The target is a PqqD family protein from Candidatus Competibacteraceae.

Target sequence: MIHKNSILIASNDQVSADLAPETSENMVVLSLADGIYYELKDVAARVWSLVQQPRPFQTVLDKILEEYDVDPARCENDLLALAEDLNRRGLLEITPNPASQASDFCKSQ

Starting antibody Fv, numbered sequentially along each chain: VH: EVQLLESGGGLVQPGGSLRLSCAASGFTFDNIVMSWVRQAPGKGLEWVSAIFGSGSTAYYADSVKGRFTISRDNSKNTLYLQMNSLRAEDTAVYYCAKTLGGEGYWGQGTLVTVSS VL: DIQMTQSPSSLSASVGDRVTITCRASQSVRILLNWYQQKPGKAPKLLIYAASKLQSGVPSRFSGSGSGTDFTLTISSLQPEDFATYYCQQNNVLPPFTFGQGTKVEIK

Folding the sequences together gives this model.
């Protein structure tokens, strides 16, 4: 389950190329394991560029909402679906908020 | 097992045409980038053309652009190379290949000879 | 187009020798470099993909290394069946997927 503080990062088991470098709105992602290409366009391509470094889900969402004129609730749902699809394909890693271990210990007391 | 079987090679005069076919089996063909690679007698390997899994995006070496057309029929697991305006320098063994990822495979090749 | 240059063009070696073949790209191909073995009258056979990953069924005496522009294929102890021509190929996401000119390994 993806939370607002979940960390999104592209997997090491892929490489990608920008098919439209002037706009960065058309990306190809190659899985190194099976040789399958995934094409990402428009908002999905921009999301992909943002997660080349570790980023919280909320940070990615906020950046997309700043850059695109889209409905916020629909954008959040679409970003969740994209992140889940990329994770299922092995292209995106999703990590829980790493700071939560200390708070779990404090809660039990 | 993975198999790639080329056919359609032969002797043709300069300016002529040939259509090569490659029957694929033993892997999921639909999402795999496929290439044609050729090797002239006594020479090295030369990449000729590639086509993406949907068949909508194709690439060609400058030496064949405008003369050769790569295509695929995913319902038949078959890759094609239509070769028009053939020249003596197109004489080679033509290989069908899957070269990306960890399952790199080649067919046996089919010989194309362009000679008067 | 990315040019691939192999070195040496040919070499002579004895069974048991350590053999090293290099491949240089004219611009970065990341790790997207394959090594192939080809024997006379046969199709090429994949040995190494993604610069260093060993293809299934290939003996462990074969290894690959490098990234960016400089790559190496090593055969740690040459066997009689290893006398062949070796090719590198870059597969840097988008075509063309160019080859090196080849390196012939001959018996001394």
């Amino acid at each position: 389950m993806i939370h607002k503080n979940s960390i999104l990062i592209a997997s090491n088991d892929q490489v990608s190329a920008d098919l439209a470098p002037e706009t960065s709105e058309n990306m190809v992602v190659l899985s190194l394991a099976d040789g399958i290409y995934y094409e990402l366009k428009d908002v999905a391509a921009r999301v992909w560029s943002l997660v080349q470094q570790p980023r919280p889900f909320q940070t990615v969402l906020d950046k997309i909402l700043e850059e695109y004129d889209v409905d916020p609730a629909r954008c959040e749902n679409d970003l969740l679906a994209l992140a889940e699809d990329l994770n299922r394909r092995g292209l995106l890693e999703i990590t829980p908020n790493p700071a939560s271990q200390a708070s779990d210990f404090c809660k039990s007391q | 097992e993975v198999q790639l079987l080329e056919s359609g090679g032969g002797l043709v005069q300069p300016g002529g045409s040939l259509r090569l076919s490659c029957a694929a089996s033993g892997f999921t063909f639909d999402n795999i980038v496929m290439s044609w690679v050729r090797q002239a007698p006594g020479k090295g390997l030369e990449w000729v053309s590639a086509i993406f899994g949907s068949g909508s995006t194709a690439y060609y070496a400058d030496s064949v652009k405008g003369r050769f057309t790569i295509s695929r029929d995913n319902s038949k697991n078959t890759l094609y190379l239509q070769m028009n305006s053939l020249r003596a320098e197109d004489t080679a063994v033509y290989y069908c290949a899957k070269t990306l990822g960890g399952e790199g495979y080649w067919g046996q090749g089919t010989l194309v000879t362009v000679s008067s | 187009d990315i040019q691939m240059t192999q070195s040496p063009s040919s070499l002579s070696a004895s069974v048991g020798d350590r053999v090293t073949i290099t491949c240089r790209a004219s611009q970065s191909v990341r790790i997207l470099l394959n090594w192939y073995q080809q024997k006379p009258g046969k199709a090429p056979k994949l040995l190494i993909y993604a610069a260093s990953k060993l293809q299934s069924g290939v003996p462990s005496r074969f290894s690959g290394s490098g990234s960016g522009t400089d790559f190496t294929l090593t055969i740690s102890s040459l066997q009689p069946e290893d006398f062949a021509t070796y090719y590198c190929q870059q597969n840097n996401v988008l075509p063309p997927f160019t080859f090196g000119q080849g390196t012939k390994v001959e018996i001394k």

Every structure and every change in binding described here comes from computation, not from experiment.

The first variant, VH G53F in CDR-H2, is predicted to improve binding. The glycine has no consistent contact with the target, while the phenylalanine lies against target L19, V28, Y37, Y38 and E39. VL V93 loses its contact with target A17, but covering a largely nonpolar patch with an aromatic ring probably more than compensates. This variant becomes the incumbent.

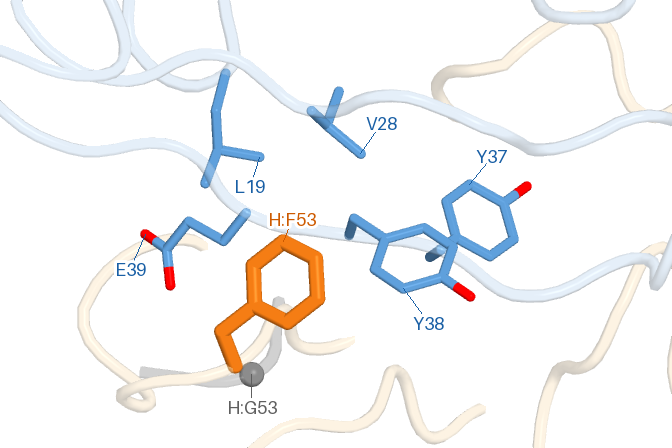
VH G53F beside target L19, V28, Y37, Y38 and E39, with the old binder laid onto the new pose, the old side chain gray, the new one orange and target residues blue. Here and below, any dashes link polar atoms that lie close in one sampled model; some don't hold up in repeat predictions, and the text doesn't count them.

With VH L100E and VL N92G added, the modelled interaction gets stronger. In CDR-H3, the leucine rests on target G35, whereas the glutamate rests on Y37. In CDR-L3, N92 has no stable contact, but G92 hydrogen bonds to target Y37 through its backbone, and neighboring VL V93 picks up target S16 and V28. Glycine may let the loop settle closer, though the two mutations cannot be credited separately. Both are carried forward.

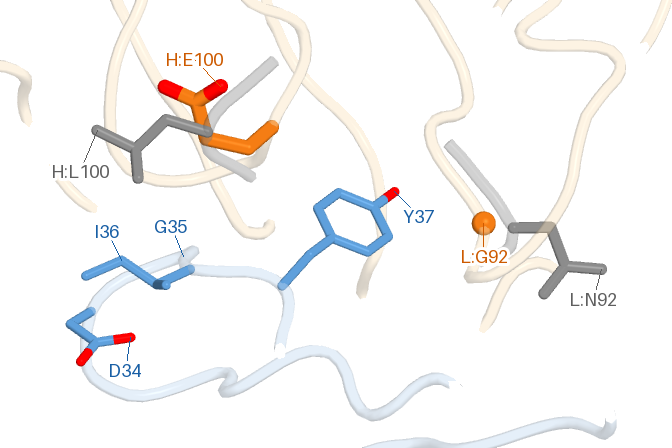
VH L100E and VL N92G with target D34, G35, I36 and Y37.

Combining VH E100L with VL R30Y leaves predicted binding about the same. The restored leucine spreads over target G35, I36 and Y37, where the glutamate packs only on Y37. In CDR-L1, an arginine that grazes target N12, Q14 and V15 gives way to a tyrosine seated on V15, and VL Y49 reaches target G35. The extra packing brings no evident gain, so the incumbent stays.

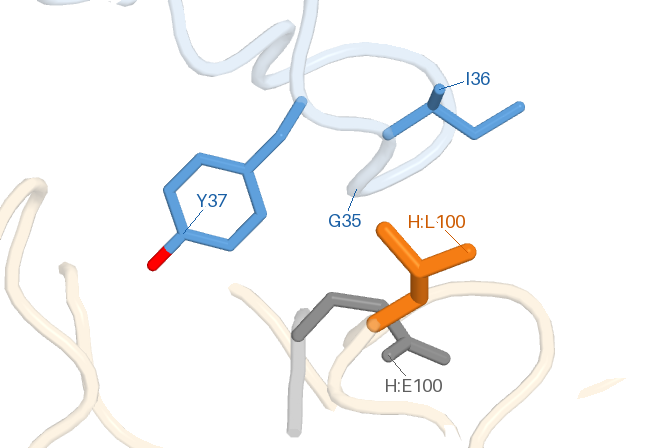
VH E100L with target G35, I36 and Y37.

VH V33S together with VL N91L is strongly disfavored by the calculation. Both positions face target Y37. The CDR-H1 valine packs against it, while the smaller serine hardly reaches it. The CDR-L3 asparagine hydrogen bonds to it, while leucine, lacking a polar group, only brushes it and target L30. Loosening the hold on Y37 from both chains is the likely cost, despite a new hydrogen bond from VL K53 to the target A33 backbone. Neither mutation is kept.

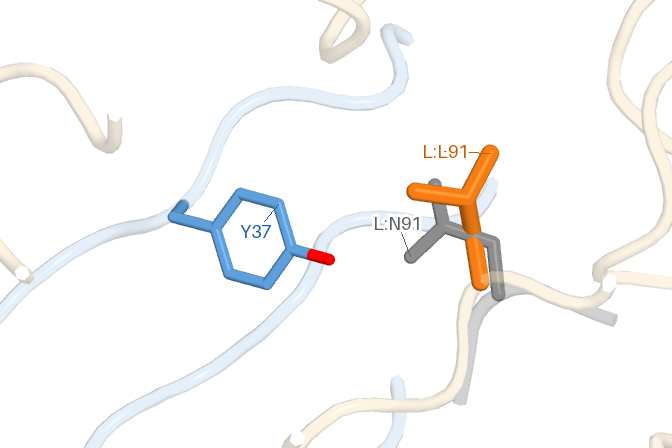
VL N91L with target Y37.

The pair VH F53W and VL L32F is predicted to impair binding severely. Tryptophan keeps target Y37 and E39 and adds a hydrogen bond to E39, but gives up L19, V28 and Y38. VL F32 packs on target V15, L30, S31 and L32, a surface the leucine only skims. VL K53 again bonds to the target A33 backbone, while VL V93 loses target V28. One or both larger rings may keep the binder off the nonpolar patch around V28. The incumbent is unchanged.

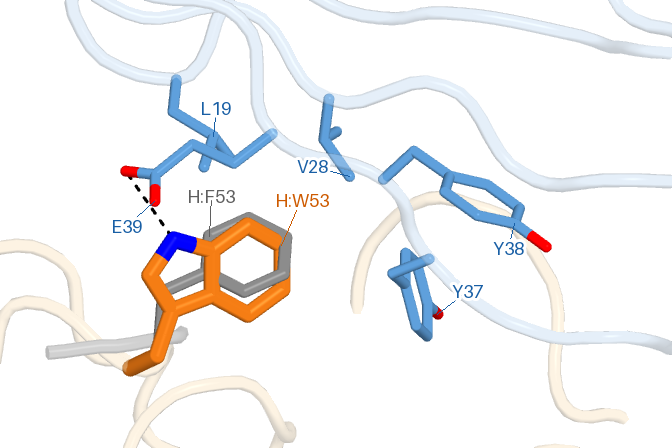
VH F53W with target L19, V28, Y37, Y38 and E39.

VL F97I, on its own, makes the modelled interaction much weaker. This CDR-L3 phenylalanine has only a glancing contact with target Y37, and the isoleucine variant yields no reliable pose, so the contacts cannot explain the loss. Because this position typically lies where VH meets VL, an aromatic ring may help shape the binding site. The phenylalanine stays.

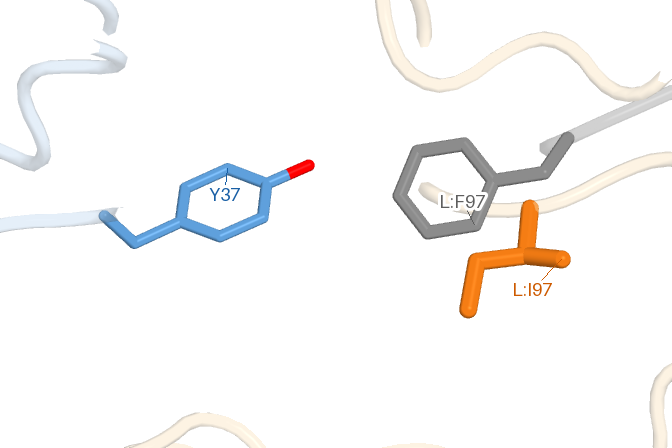
VL F97I with target Y37.

The calculation favors VL N91Q. Asparagine and glutamine both hydrogen bond to target Y37, so the contacts show no obvious reason for the gain. The additional methylene may let the amide reach the tyrosine with better geometry, which would also fit the poor showing of the variant with leucine here. Q91 joins the incumbent.

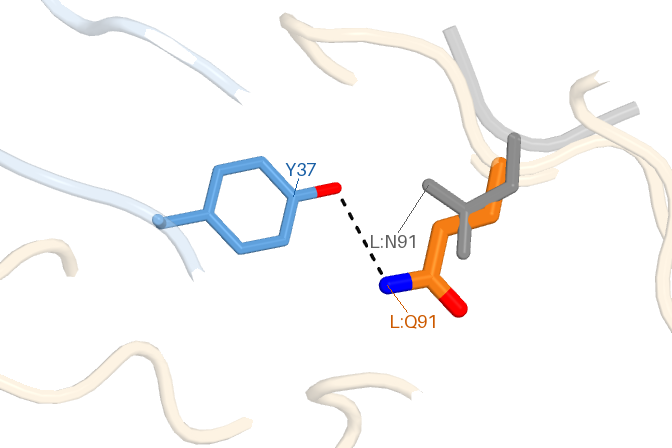
VL N91Q with target Y37.

Introducing VH F53L and VL F97E is predicted to impair binding greatly. No trustworthy pose emerges, so the new contacts are unknown. The variant removes the ring covering target L19, V28, Y37, Y38 and E39, and replaces the ring near target Y37 with a charge in what is probably a sheltered spot. Either could be responsible, and both are dropped.

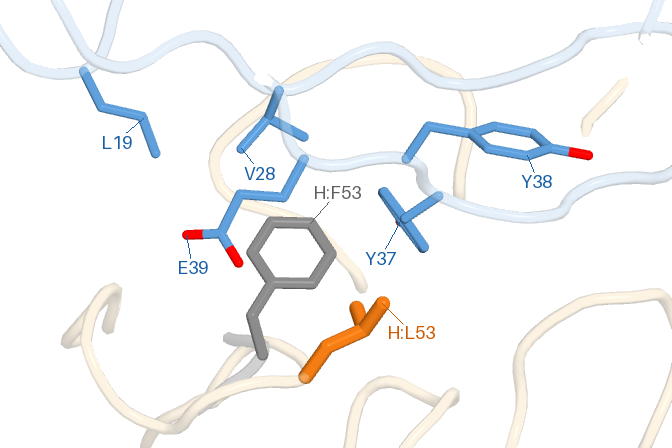
VH F53L with target L19, V28, Y37, Y38 and E39.

With VH V33W and VL L94E, the modelled interaction becomes far weaker. Tryptophan still packs on target Y37, as valine does, but VH F53 loses target L19, V28 and Y37, while VH F52 gains E39. In CDR-L3, leucine packs on target A17 and V28, whereas glutamate is only loosely in touch with A17 and L19. Plausibly the bulky indole displaces F53, the carboxylate suits the nonpolar surface poorly, or both. The incumbent stands.

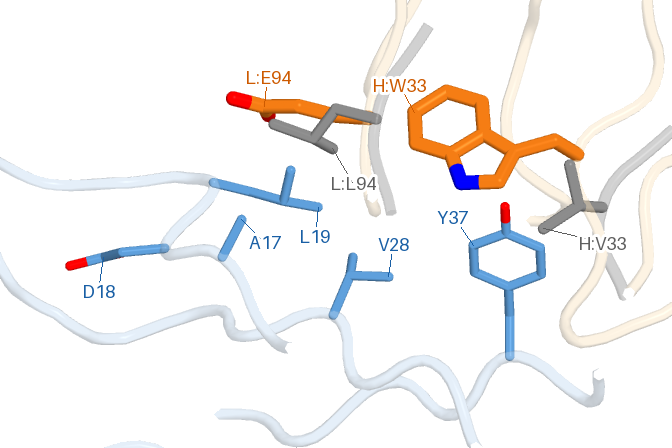
VL L94E and VH V33W with target A17, D18, L19, V28 and Y37.

VH E100D plus VH G101K is neither favored nor disfavored by the calculation. Aspartate keeps the glutamate's contact with target I36 but not the one with Y37. Lysine preserves the glycine's backbone-to-backbone hydrogen bond with target G35 and adds packing on D34 and G35, without forming a salt bridge. That main-chain bond needs no particular side chain, which may explain the tolerance. The pair is not adopted.

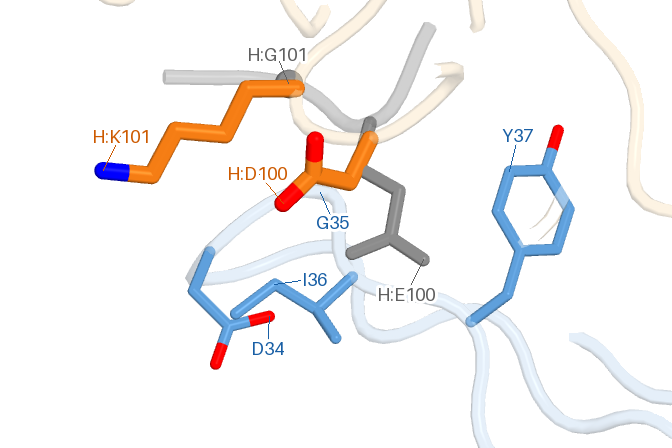
VH G101K and VH E100D with target D34, G35, I36 and Y37.

VL L32V combined with VL F97Y is predicted to improve binding. The valine retains the leucine's contacts with target L30 and L32 and adds G35. The tyrosine packs on target Y37 and hydrogen bonds to it, where phenylalanine only comes close. VL Q91 now also packs on Y37 and bonds to the target G35 backbone, and VL R30 bonds to the target Q14 backbone. On the VH side, F52 loses target Y37, F53 loses Y38 and Y59 loses L19.

A smaller residue at VL 32 and a hydroxyl at VL 97 may together seat VL more snugly, but their shares are unresolved. Both enter the incumbent.

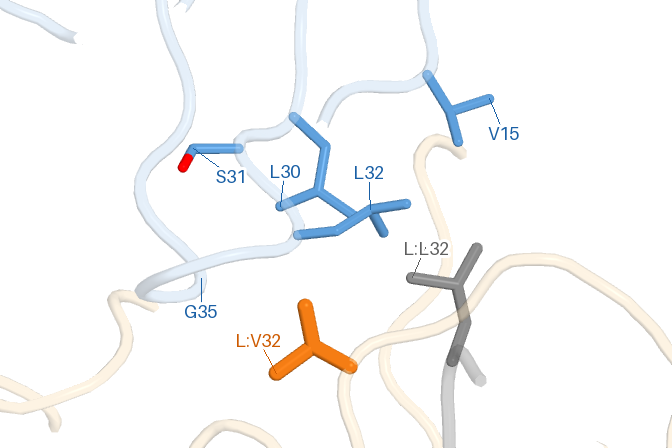
VL L32V with target V15, L30, S31, L32 and G35.

Predicted binding is sharply impaired by VL I31M with VL A50Y. The isoleucine lightly touches target L32, and methionine holds no lasting contact. In CDR-L2, tyrosine packs on target L32, where alanine sits just at the edge of L32, A33 and D34. Meanwhile VL V32 loses target L32 and G35, and VL Y49 loses target D34. The new ring may push this target loop away, although the methionine could contribute too. Both are discarded.

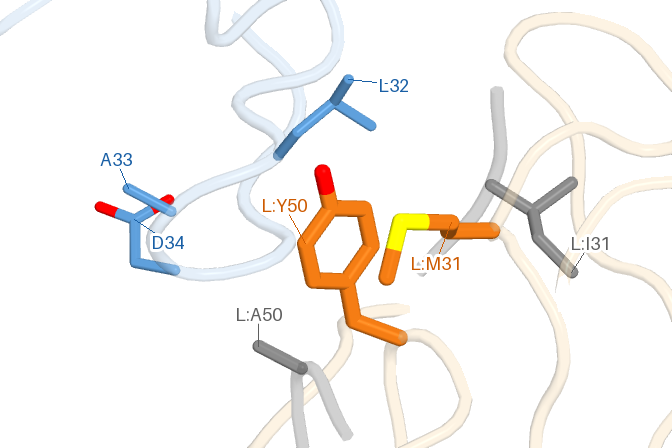
VL A50Y and VL I31M with target L32, A33 and D34.

VH E100G paired with VL R30V leaves the modelled interaction essentially unchanged. Glycine gives up the packing on target I36 and is only marginally near G35 and Y37. Valine keeps the arginine's packing on target V15 and L32 but cannot make its hydrogen bonds to the N12 and Q14 backbone, and VL V93 loses target V28. Unless the mutations offset each other, these contacts seem to contribute little. The incumbent remains.

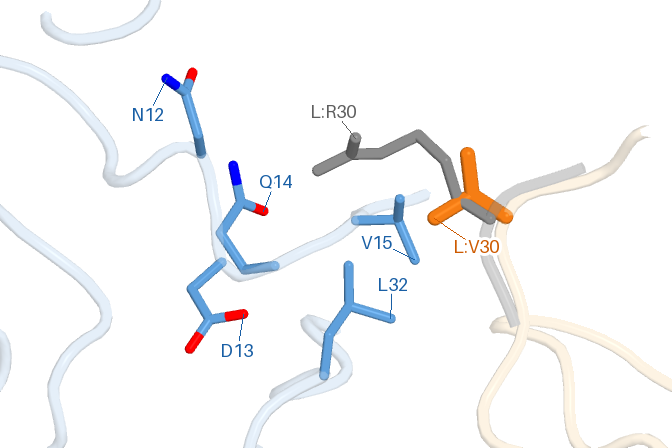
VL R30V with target N12, D13, Q14, V15 and L32.

The reversion VH F53G is heavily disfavored by the calculation. The ring's packing on target L19, V28, Y37 and E39 disappears. Instead, the G53 backbone and VH S54 hydrogen bond to target E39, VH F52 regains Y37, and VL I31 packs on target L32. Across the site, VL R30 loses its bond to target Q14, and VL V32 loses target L32 and G35. This single mutation shows that F53 matters in the model, apparently because polar contacts with E39 cannot replace its packing. F53 is retained.

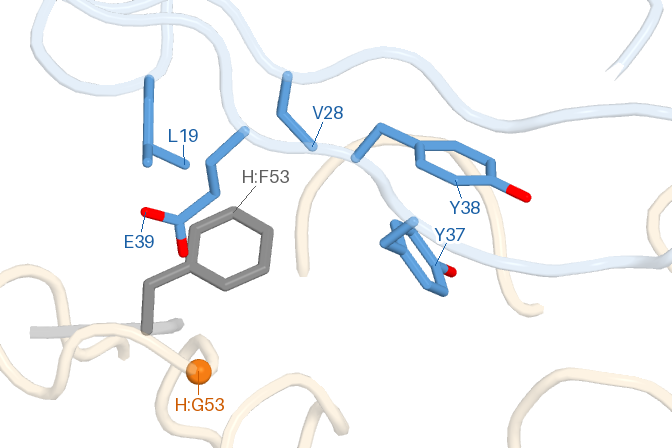
VH F53G with target L19, V28, Y37, Y38 and E39.

VH E100N makes no appreciable difference to predicted binding. Asparagine packs on target I36 just as glutamate does, and VL A50 gains a contact with target D34. The negative charge therefore looks dispensable, consistent with the neutral results for variants carrying leucine, aspartate or glycine here. E100 stays in the incumbent.

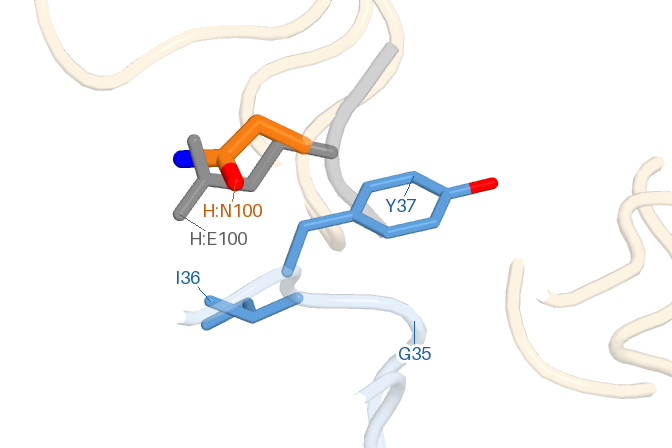
VH E100N with target G35, I36 and Y37.

VH V33Y is predicted to impair binding by a wide margin. Tyrosine packs on target Y37 as valine does, and the variant gains contacts from VH F52 to target Y37 and from VH F53 to Y38, plus a hydrogen bond from VH E100 to the Y37 backbone. However, VL Y97 loses its packing on Y37 and VL R30 its bond to target Q14. The likely problem is crowding around Y37, as may also happen with tryptophan here. The valine is kept.

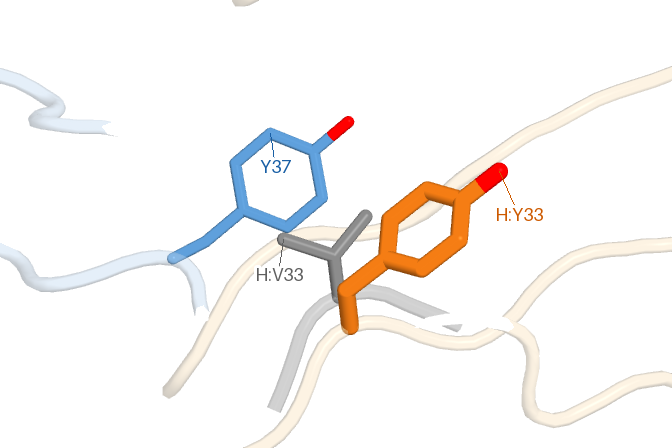
VH V33Y with target Y37.

The best design overall is the variant that introduced VL L32V and F97Y, which also carries VH G53F and L100E and VL N91Q and N92G. It is predicted to bind far better than the starting Fv, with a confidently modelled interface.

Final sequence: VH: EVQLLESGGGLVQPGGSLRLSCAASGFTFDNIVMSWVRQAPGKGLEWVSAIFFSGSTAYYADSVKGRFTISRDNSKNTLYLQMNSLRAEDTAVYYCAKTEGGEGYWGQGTLVTVSS VL: DIQMTQSPSSLSASVGDRVTITCRASQSVRIVLNWYQQKPGKAPKLLIYAASKLQSGVPSRFSGSGSGTDFTLTISSLQPEDFATYYCQQQGVLPPYTFGQGTKVEIK

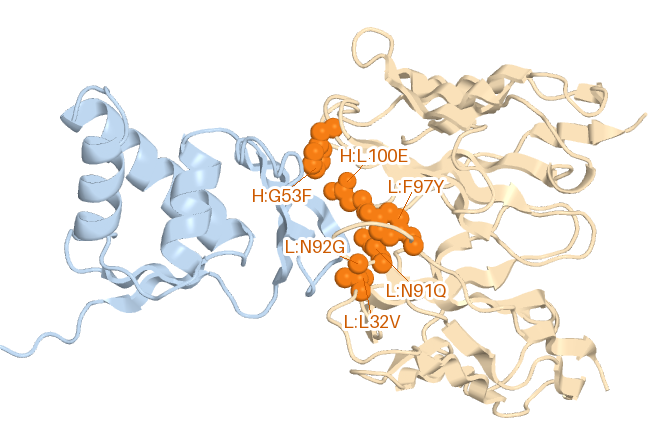
The whole final complex, with the target pale blue, the binder pale orange and side chains that differ from the start as orange spheres.

The predictions favor a binder that surrounds target Y37 without crowding it. That means a compact nonpolar valine at VH 33, a glutamine amide at VL 91, a backbone hydrogen bond from glycine at VL 92, and an aromatic ring at VL 97, tyrosine in the best design. Next to Y37, the patch formed by target L19 and V28 is best covered by phenylalanine at VH 53, alongside VH F52. Nonpolar VL V93 and L94 extend that cover over target V15, A17 and L30.

Around target L30 to G35, the calculation favors designs with small side chains, such as VL V32 and A50, and hydrogen bonds to the target backbone from VH G101, VL Q91 and VL K53. VH 100 accepts varied residues, and VH 101 and VL 30 also appear tolerant.

The clearest things to avoid are glycine at VH 53, a large aromatic at VH 33 and isoleucine in place of the ring at VL 97. Other warnings come only from paired mutations and are less certain: serine at VH 33, tryptophan or leucine at VH 53, methionine at VL 31, bulky rings at VL 32 or 50, leucine at VL 91, and glutamate at VL 94 or 97.